Interviewer: Let's open with the starting design and how it sits. The target is an RNase H type-1 domain from *Falseniella ignava*, one of a family of enzymes that cut RNA paired with DNA. The binder is an 85-residue minibinder.
Target sequence: MIQIYTDAAYHPVQKTAGIGIVIDGAQRYQYQYYLTDVDDNHQTEFAAAIIAMHHLKGIASPIELIQYQSDSQIVIDSIHKRYAKKERYERLLENLLRYIDAYSLFFAKWVSERDNRYADQLARQALHQAKEAIPIDQLCLRFDCDQN
Starting binder sequence: MSPAERQAEKNTIHYQFAALAGQYSPKAKAAYQRAKREGGPKVELSEADLQVIYDTMLDVSRNPKYDPYERADGAKVARIMEGLQ

Co-folded model of the target and the binder:
Amino acid sequence: MIQIYTDAAYHPVQKTAGIGIVIDGAQRYQYQYYLTDVDDNHQTEFAAAIIAMHHLKGIASPIELIQYQSDSQIVIDSIHKRYAKKERYERLLENLLRYIDAYSLFFAKWVSERDNRYADQLARQALHQAKEAIPIDQLCLRFDCDQN
Amino acid sequence: MSPAERQAEKNTIHYQFAALAGQYSPKAKAAYQRAKREGGPKVELSEADLQVIYDTMLDVSRNPKYDPYERADGAKVARIMEGLQ
């Protein structure tokens, strides 16, 4: 079983976000990213999930049980419903579901901010460091989100 | 796929279900910890331990104290275990 935690730390004035990711299984992996030109905090939570699933391809086989955890209710709801209410999240959700559908045992679970504190700390650190910026419109180029 | 490869995949799936069920029940956690000591994902779990895991995930699927997404996940695990018999 692999547990994934994601969080984003959004700066509403600068339109930037720090991304924190923990992938915990036989080994523990941590990732941090810095995004620019973001529109809102929900977009950044979808981006965190997409980036985590990109890294998971090199870690897990298709039969691995994946427990994805986030304090973003919109991301968790959208995964289960396979539908996003707002058009601006539809493309992000489509790309996220394409990754998710490679795994036969994928479970998405909401967790409190307290239970997501490691991913939150990584995200806030990435926001303050502000290094190696990735414009949000380049997300799929950088992380190969459109891969079939 | 050879019979041995099918059994190895089945053992791996059951081990992961033990780990998940262990989040919900002390008995399932004990079953997971036994399997982990005895060889992890390669171990063929006992019928008794498989029953504990199954009963745990079936309870998760039916118990209103769990949210609708957790209940759906429990039902999926229970259905897969029924198909692996």
């Amino acid at each position: 079983m692999i547990q994934i935690y994601t969080d984003a730390a959004y700066h509403p004035v600068q339109k930037t976000a720090g991304i924190g990711i923990v992938i915990d299984g036989a080994q523990r992996y941590q990732y941090q990213y810095y995004l620019t030109d973001v529109d809102d905090n929900h977009q950044t939570e979808f981006a965190a999930a997409i980036i985590a699933m990109h890294h998971l391809k090199g870690i897990a086989s298709p039969i691995e049980l994946i427990q994805y955890q986030s304090d973003s209710q919109i991301v968790i709801d959208s995964i289960h419903k396979r539908y996003a209410k707002k058009e601006r999240y539809e493309r992000l959700l489509e790309n996220l579901l394409r990754y998710i559908d490679a795994y036969s045992l994928f479970f998405a679970k909401w967790v409190s901010e307290r239970d997501n504190r490691y991913a939150d700390q990584l995200a806030r650190q990435a926001l303050h460091q502000a290094k190696e910026a990735i414009p949000i419109d380049q997300l799929c180029l950088r992380f190969d989100c459109d891969q079939n | 796929m050879s019979p041995a490869e099918r059994q190895a995949e089945k053992n791996t799936i059951h081990y992961q279900f033990a780990a998940l069920a262990g989040q919900y029940s002390p008995k399932a956690k004990a079953a997971y910890q036994r399997a982990k000591r005895e060889g992890g994902p390669k171990v063929e779990l006992s019928e008794a331990d498989l029953q504990v895991i199954y009963d745990t995930m079936l309870d998760v699927s039916r118990n209103p104290k769990y949210d609708p997404y957790e209940r759906a996940d429990g039902a999926k695990v229970a259905r897969i275990m029924e198909g692996l018999q």

Designer: Two binder helices do the work. On the first, Gln16, Phe17 and Leu20 lie over the target's Leu65, with Gln16 hydrogen-bonding to the backbone of Met1, Ile63 and Leu65, and Gln23 to the Gln67 side chain. On the fourth, Tyr69 sits against the target helix at Ile76, Asp77 and His80, while Asp73, Lys76 and Val77 cover Phe107 on a strand. All of this is computed, not measured: a model predicts each interface and scores the change in binding. Whether any of these designs really binds is unknown.

Interviewer: Start with arginine in place of Glu9 and alanine in place of Ile80. What happens to affinity?

Designer: Glu9, on the first helix, packs against the target's Ile63; Ile80, on the fourth, only grazes Leu105. Predicted affinity falls, so the baseline stays. Arg9 still covers Ile63, but Ala80 has no lasting contact. The smaller side chain probably gives up some greasy surface near Leu105, though that looks like a thin explanation for the loss.

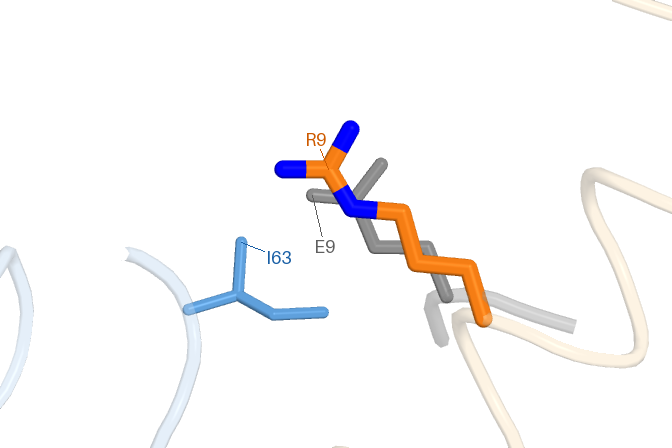
Close-up of arginine in place of Glu9, with the old side chain gray, the new one orange and the target's Ile63 blue. Dashes in these pictures mark polar contacts in a single prediction; the text follows the consensus of the predictions, so the two can differ.

Interviewer: Does putting phenylalanine in place of Glu70 and glutamate in place of Lys76 improve binding?

Designer: Both are on the fourth helix. Glu70 lightly touches the target's Lys109; Lys76 hydrogen-bonds to the backbone of Ser104 and lies on Phe107. The prediction is no, it makes binding much worse. Phe70 now packs on Lys109 and Glu76 keeps Phe107, but the bond to Ser104 is gone. Reversing the charge at 76 may be what costs that bond; the two mutations aren't separated.

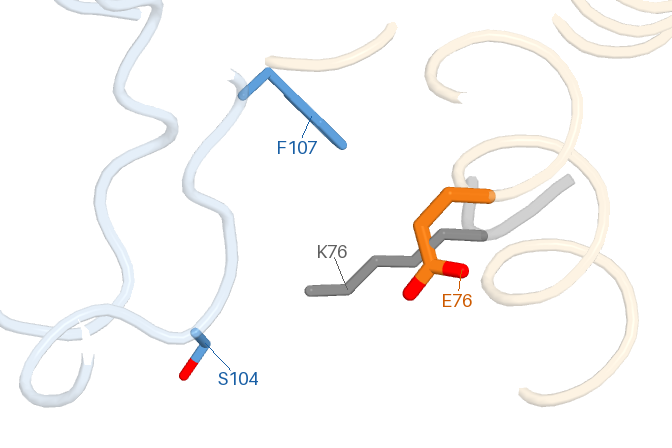
Close-up of glutamate in place of Lys76, with the target's Ser104 and Phe107.

Interviewer: Say whether methionine in place of Gln23, with phenylalanine in place of Tyr69, raises binding.

Designer: Gln23 holds the target's Gln67 by a hydrogen bond. Tyr69 packs on Ile76, Asp77 and His80 and also hydrogen-bonds to Asp77. The mutant doesn't raise predicted binding; it lowers it a great deal. Met23 turns to Met1, and Phe69 keeps only His80. Each mutation removes a polar group that was making a hydrogen bond, which likely hurts, but the pair can't be split.

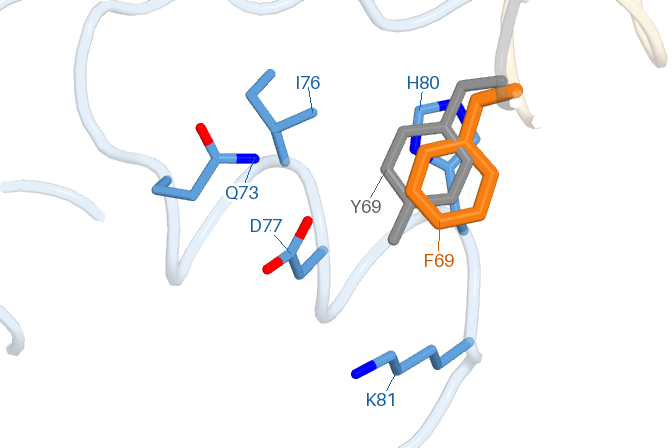
Close-up of phenylalanine in place of Tyr69, with the target's Gln73, Ile76, Asp77, His80 and Lys81.

Interviewer: Now isoleucine in place of Leu20 and leucine in place of Ile80. Which way does affinity go?

Designer: Leu20 packs on the target's Leu65 and Phe107, and Ile80 grazes Leu105. Affinity is predicted to fall sharply. Yet the new residues make the same contacts as the old ones. These are swaps between greasy side chains of equal size, differing only in shape, and the contacts don't explain the drop.

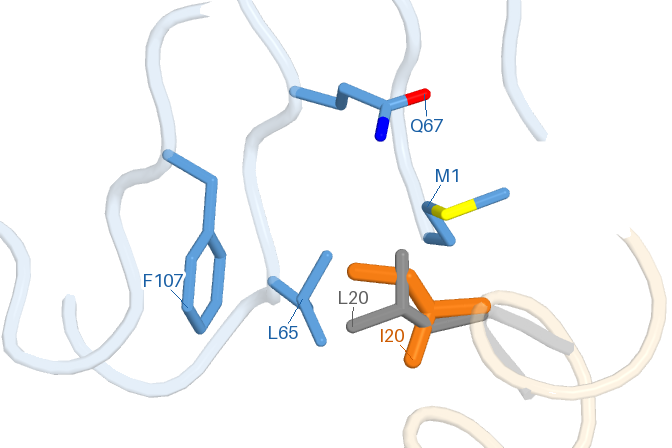
Close-up of isoleucine in place of Leu20, with the target's Met1, Leu65, Gln67 and Phe107.

Interviewer: Glutamate in place of Gln23, and aspartate in place of Glu70: is that an improvement?

Designer: Gln23 is the hydrogen bond to Gln67, and Glu70 the light touch on Lys109. No, the model expects worse binding. Asp70 forms a salt bridge with Lys109, but Glu23 has no steady contact, and nearby Leu20 loses Phe107. A charged glutamate seems a poor substitute for the neutral glutamine here, and the new salt bridge doesn't make up the difference.

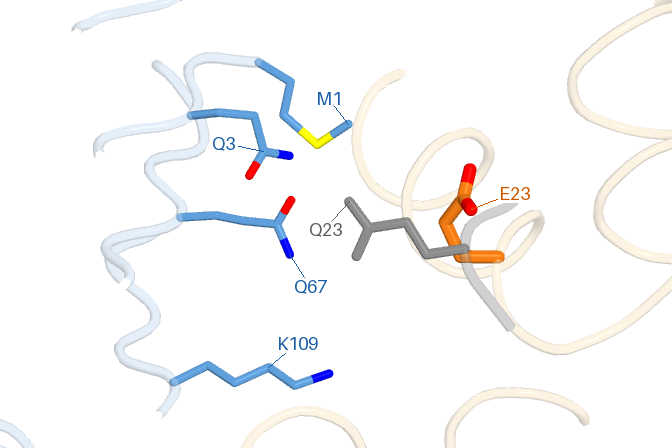
Close-up of glutamate in place of Gln23, with the target's Met1, Gln3, Gln67 and Lys109.

Interviewer: Keep aspartate in place of Glu70, but pair it with histidine in place of Gln16. Does that raise binding?

Designer: Gln16 reaches the backbone of Met1, Ile63 and Leu65 and packs on Glu64 and Leu65. The mutant doesn't raise predicted binding; it lowers it. His16 keeps the Met1 backbone bond and gains one to the Glu64 side chain, but loses those to Ile63 and Leu65. Asp70 has no steady partner this time. The lost backbone bonds are a plausible cause.

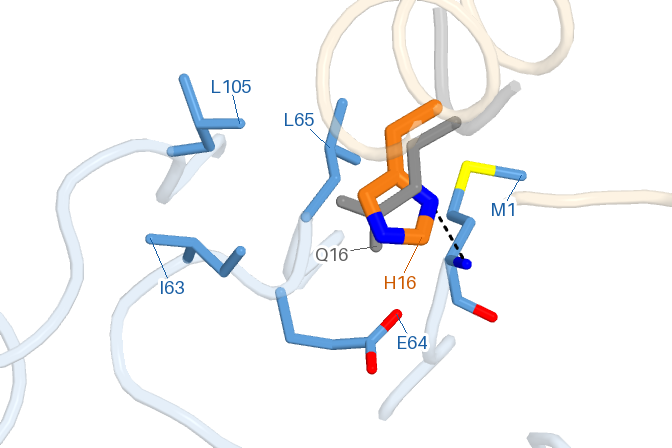
Close-up of histidine in place of Gln16, with the target's Met1, Ile63, Glu64, Leu65 and Leu105.

Interviewer: What happens to affinity with valine in place of Leu20 and arginine in place of Tyr69?

Designer: Leu20 covers Leu65 and Phe107; Tyr69 covers Ile76, Asp77 and His80, with its hydrogen bond to Asp77. Predicted affinity falls steeply. Val20 reaches only Leu65. Arg69 does make a salt bridge with Asp77 and still packs on Ile76 and His80, so charge pairing alone isn't enough. Valine's smaller size probably explains the lost Phe107 contact.

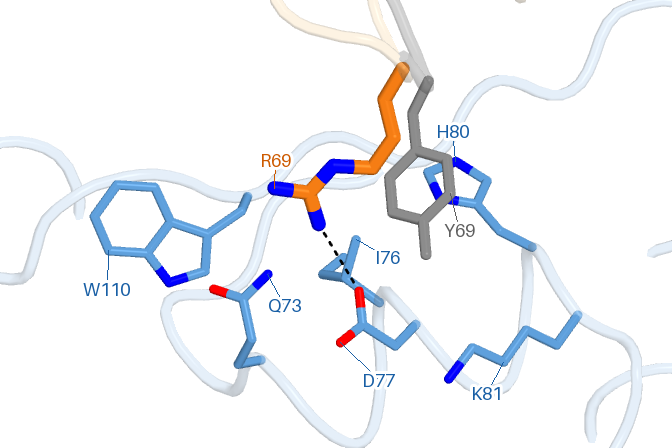
Close-up of arginine in place of Tyr69, with the target's Gln73, Ile76, Asp77, His80, Lys81 and Trp110.

Interviewer: Does tyrosine in place of Gln23, alongside leucine in place of Asp73, help?

Designer: Gln23 bonds to Gln67, and Asp73 lies against Phe107. No, binding is predicted to be far worse. Tyr23 packs on Met1 instead of bonding to Gln67, while Leu73 stays on Phe107. The damage spreads: Leu20 loses both Leu65 and Phe107, and Tyr69 loses Ile76. Perhaps the bulkier Tyr23 disturbs the packing around it, but Leu73 could share the blame.

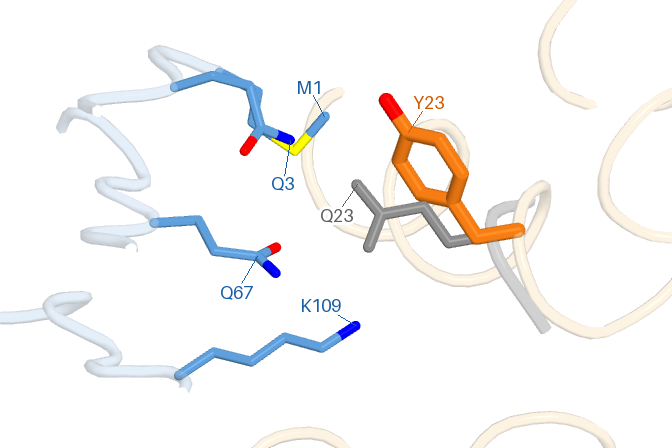
Close-up of tyrosine in place of Gln23, with the target's Met1, Gln3, Gln67 and Lys109.

Interviewer: Say whether methionine in place of Leu20, again with aspartate in place of Glu70, raises binding.

Designer: Leu20 is on Leu65 and Phe107, and Glu70 brushes Lys109. It doesn't; predicted binding is about flat, and the baseline is kept. Met20 covers the same two residues, and Asp70 forms a salt bridge with Lys109. Methionine is greasy and similar in size to leucine, which fits a near-even trade.

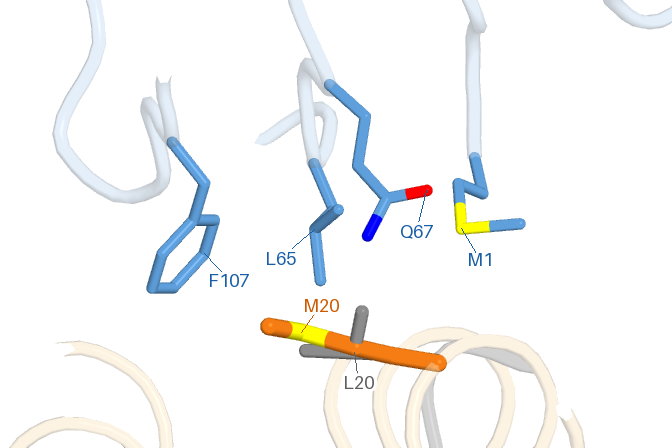
Close-up of methionine in place of Leu20, with the target's Met1, Leu65, Gln67 and Phe107.

Interviewer: Tyrosine in place of Phe17 and arginine in place of Tyr69. Where does affinity go?

Designer: Phe17 is buried against Leu65 and Leu105, and Tyr69 has its place by Ile76, Asp77 and His80. Affinity is predicted to fall by a large margin. The model doesn't settle on a trustworthy placement for this mutant, so there are no new contacts to read, and any reason would be guesswork.

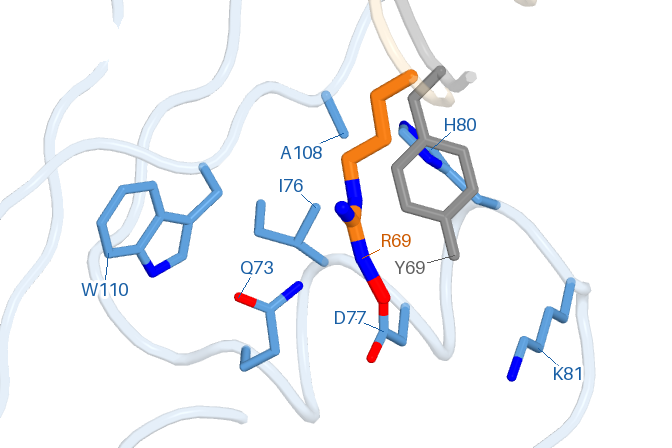
Close-up of arginine in place of Tyr69, with the target's Gln73, Ile76, Asp77, His80, Lys81, Ala108 and Trp110.

Interviewer: Does phenylalanine in place of Leu20, with lysine in place of Pro68, improve binding?

Designer: Leu20 packs on Leu65 and Phe107; Pro68, at the start of the fourth helix, has no steady contact. Yes, the prediction is better binding, and this mutant becomes the new baseline. Phe20 keeps both partners and adds Met1, probably because its larger aromatic ring offers more greasy surface. Lys68 touches nothing steadily, so its share is unclear.

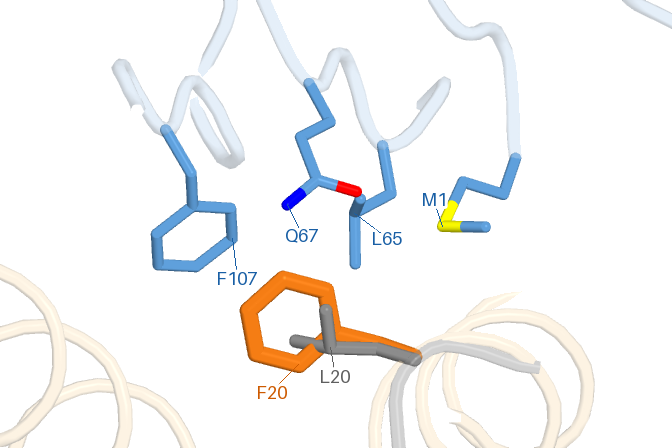
Close-up of phenylalanine in place of Leu20, with the target's Met1, Leu65, Gln67 and Phe107.

Interviewer: On that baseline, leucine replaces Ala31 and phenylalanine replaces Asp73. Does binding rise?

Designer: Ala31, on the second helix, doesn't contact the target; Asp73 lies on Phe107. It does, by prediction, and both mutations carry forward. Phe73 covers Leu65 as well as Phe107, a likely gain from replacing a charge with a greasy ring beside greasy residues. There is a price: Tyr69 loses Ile76 and its contacts with Asp77. Leu31 still touches nothing on the target.

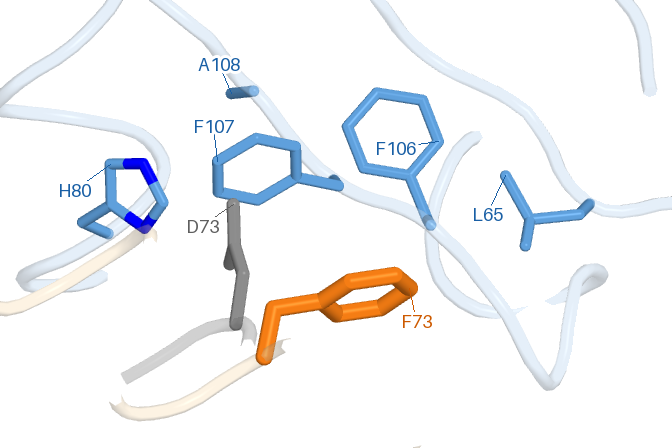
Close-up of phenylalanine in place of Asp73, with the target's Leu65, His80, Phe106, Phe107 and Ala108.

Interviewer: Now alanine in place of Gly22 and asparagine in place of the new Phe73. What happens to affinity?

Designer: Gly22, on the first helix, has no steady contact; Phe73 packs on Leu65 and Phe107. Affinity is predicted to rise, and this mutant is the new baseline. Asn73 gives up Leu65 but keeps Phe107 and hydrogen-bonds to the backbone of Ala108. Nearby, Lys68 forms a salt bridge with Asp77, Tyr69 bonds to Gln73, and Ile13 packs on Leu105. Asparagine's small polar side chain seems to suit this spot, though Ala22 may contribute without touching the target.

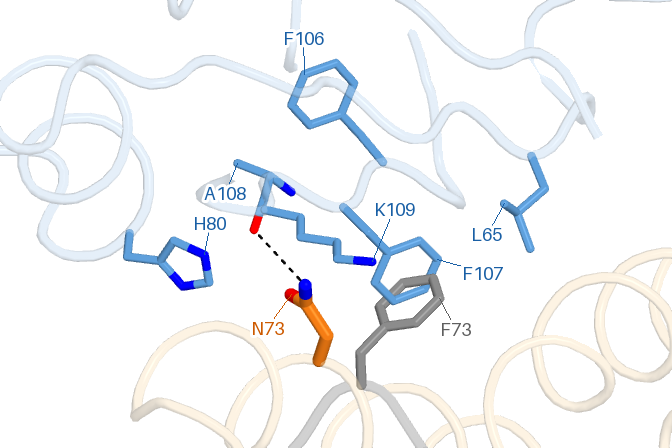
Close-up of asparagine in place of Phe73, with the target's Leu65, His80, Phe106, Phe107, Ala108 and Lys109.

Interviewer: Would tyrosine in place of Asn73, with alanine in place of Gln23, do better still?

Designer: Asn73 has Phe107 and the Ala108 backbone; Gln23 has Gln67. No, the model makes binding much worse. Tyr73 keeps both of Asn73's contacts and adds packing and a hydrogen bond to His80, but Ala23 touches nothing steadily. Lys68 loses Asp77, Tyr69 loses its bond to Gln73, and Ile13 leaves Leu105. The bulk of Tyr73 may crowd its neighbors, and the missing Gln23 bond may matter too.

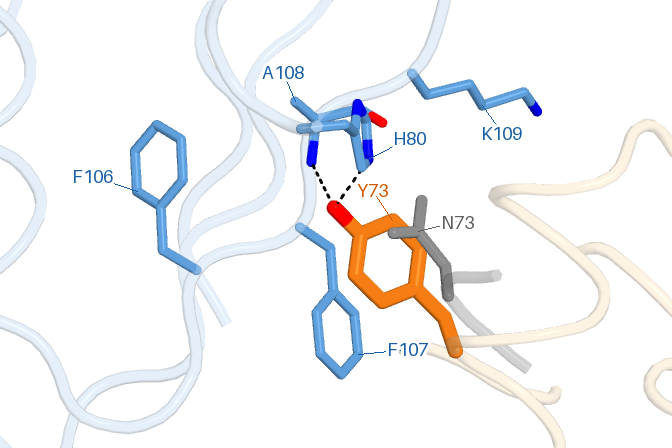
Close-up of tyrosine in place of Asn73, with the target's His80, Phe106, Phe107, Ala108 and Lys109.

Interviewer: Say whether serine in place of Ala19 and tryptophan in place of Tyr69 raises binding.

Designer: Ala19 grazes Met1. In this baseline Tyr69 hydrogen-bonds to Gln73 and Asp77 and packs on Ile76, Asp77, His80 and Trp110. It doesn't; predicted binding is roughly level, so the baseline holds. Trp69 keeps the Asp77 bond and all that packing, and now packs on Gln73 rather than bonding to it. Another large aromatic ring with a polar group appears to be tolerated, and Ser19 grazes Met1 as before.

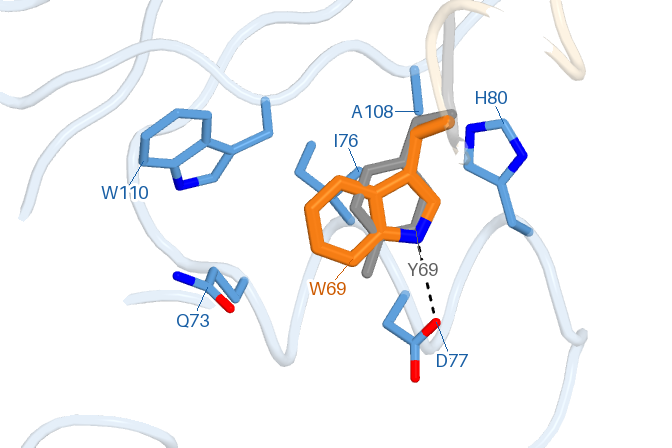
Close-up of tryptophan in place of Tyr69, with the target's Gln73, Ile76, Asp77, His80, Ala108 and Trp110.

Interviewer: Next, tyrosine in place of Ile13 and glycine in place of Asn73. How does affinity respond?

Designer: Ile13 packs on Leu105, and Asn73 on Phe107 with its Ala108 backbone bond. Affinity is predicted to fall. Tyr13 stays on Leu105, but Gly73 scarcely meets Phe107 and can't make the Ala108 bond, having no side chain. That is the likelier cause, though Tyr69 also loses its bond to Asp77.

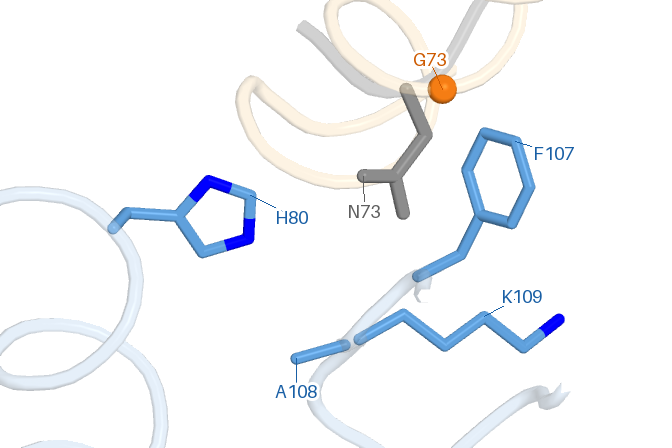
Close-up of glycine in place of Asn73, with the target's His80, Phe107, Ala108 and Lys109.

Interviewer: Does lysine in place of Gln16, with tyrosine in place of Glu70, improve matters?

Designer: Gln16 bonds to the backbone of Ile63 and Leu65 and packs on Glu64 and Leu65; Glu70 now has a salt bridge with Lys109. No, predicted binding gets worse. Lys16 keeps only the Ile63 bond and the Leu65 packing. Tyr70 packs on Lys109 and bonds to the backbone of Trp110, but, being uncharged, it can't replace the salt bridge. Either loss could be responsible.

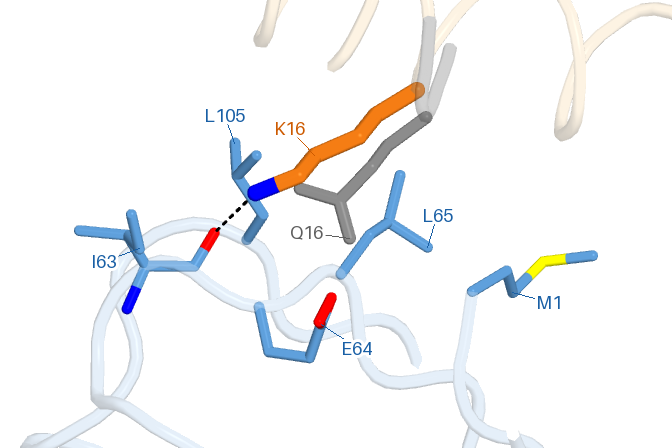
Close-up of lysine in place of Gln16, with the target's Met1, Ile63, Glu64, Leu65 and Leu105.

Interviewer: Valine in place of Asp67 and histidine in place of Tyr69: does binding go up?

Designer: Asp67, in the loop before the fourth helix, grazes Trp110; Tyr69 has its two hydrogen bonds and broad packing. It doesn't; the prediction is lower binding. Val67 has no steady contact, and His69 keeps only Ile76 and His80. Histidine's smaller ring probably covers less of this surface.

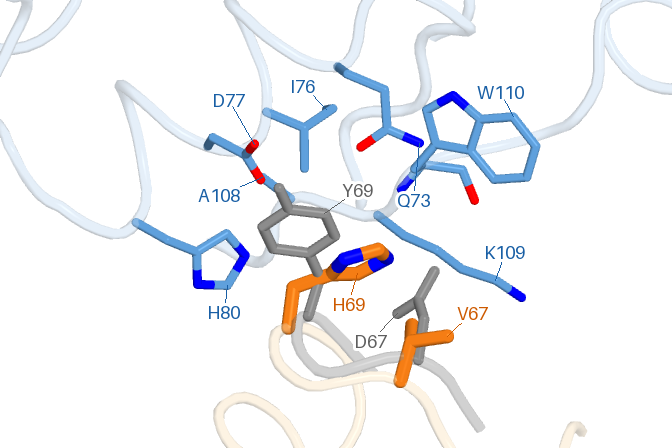
Close-up of histidine in place of Tyr69 and valine in place of Asp67, with the target's Gln73, Ile76, Asp77, His80, Ala108, Lys109 and Trp110.

Interviewer: And proline in place of Asp67, with aspartate in place of Asn73?

Designer: Asp67 grazes Trp110, and Asn73 has Phe107 and the Ala108 backbone. Predicted affinity falls, and the baseline stands. Asp73 still lies on Phe107 but loses the Ala108 bond, and Pro67 has no steady contact. Lys68 also loses Asp77, and Tyr69 its bond to Gln73. The negative charge at 73 seems less suitable than neutral asparagine, though Pro67 may contribute.

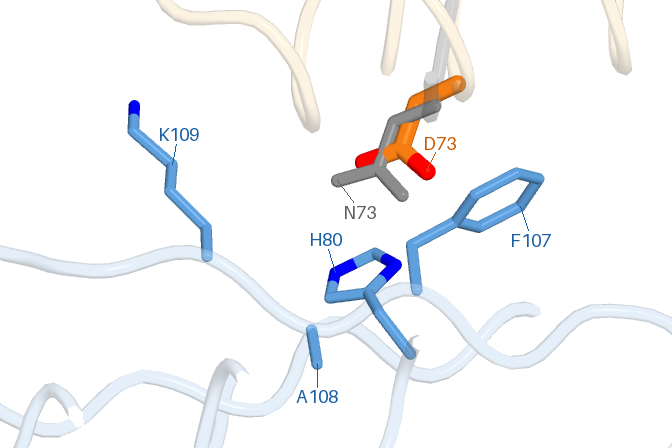
Close-up of aspartate in place of Asn73, with the target's His80, Phe107, Ala108 and Lys109.

Interviewer: So which design ends up best?

Designer: The mutant that brought in Ala22 and Asn73, which also carries Phe20, Leu31 and Lys68. It is predicted to bind far better than the starting design.
Final binder sequence: MSPAERQAEKNTIHYQFAAFAAQYSPKAKALYQRAKREGGPKVELSEADLQVIYDTMLDVSRNPKYDKYERANGAKVARIMEGLQ

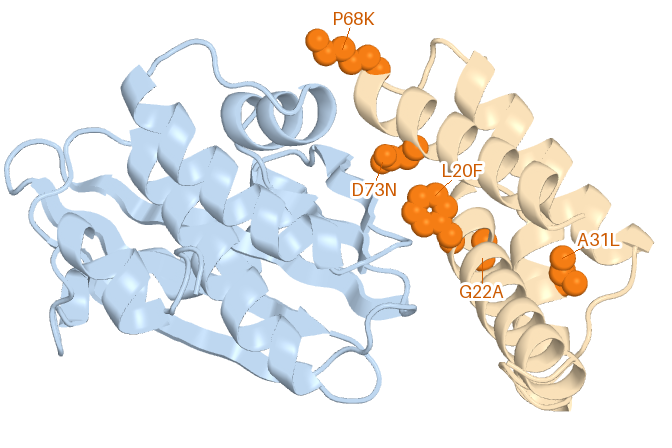
The whole final complex, target pale blue and binder pale orange, with the side chains that differ from the start as orange spheres.

Interviewer: What does this target want from a binder?

Designer: The predictions favor a greasy first helix over the target's Leu65 and Phe107. At 20, phenylalanine does best and methionine matches leucine, while isoleucine and valine appear only in much weaker mutants. Gln16 and Gln23 look worth keeping for their hydrogen bonds: every replacement tried comes with a loss, though always beside a second mutation.

On the fourth helix, position 69 wants a large aromatic ring that can also hydrogen-bond. Tyrosine and tryptophan score alike; phenylalanine, histidine and arginine all come with losses. Position 73 favors asparagine, which is compact, neutral and able to reach the Ala108 backbone. Phenylalanine there improves on the original aspartate, but asparagine's mutant does better again.

Near the target's Lys109, the negative charge of Glu70 looks useful, and both aromatic replacements accompany losses. Aspartate there gives mixed results. Lysine suits 76, by the backbone of Phe106 and Ser104, and 68, where it can pair with Asp77.

What to avoid is trading a well-placed hydrogen bond for bulk or for a new charge. Most of these mutations were tested in pairs, so the lessons are leads, not proofs, and only an experiment can show whether the final design binds.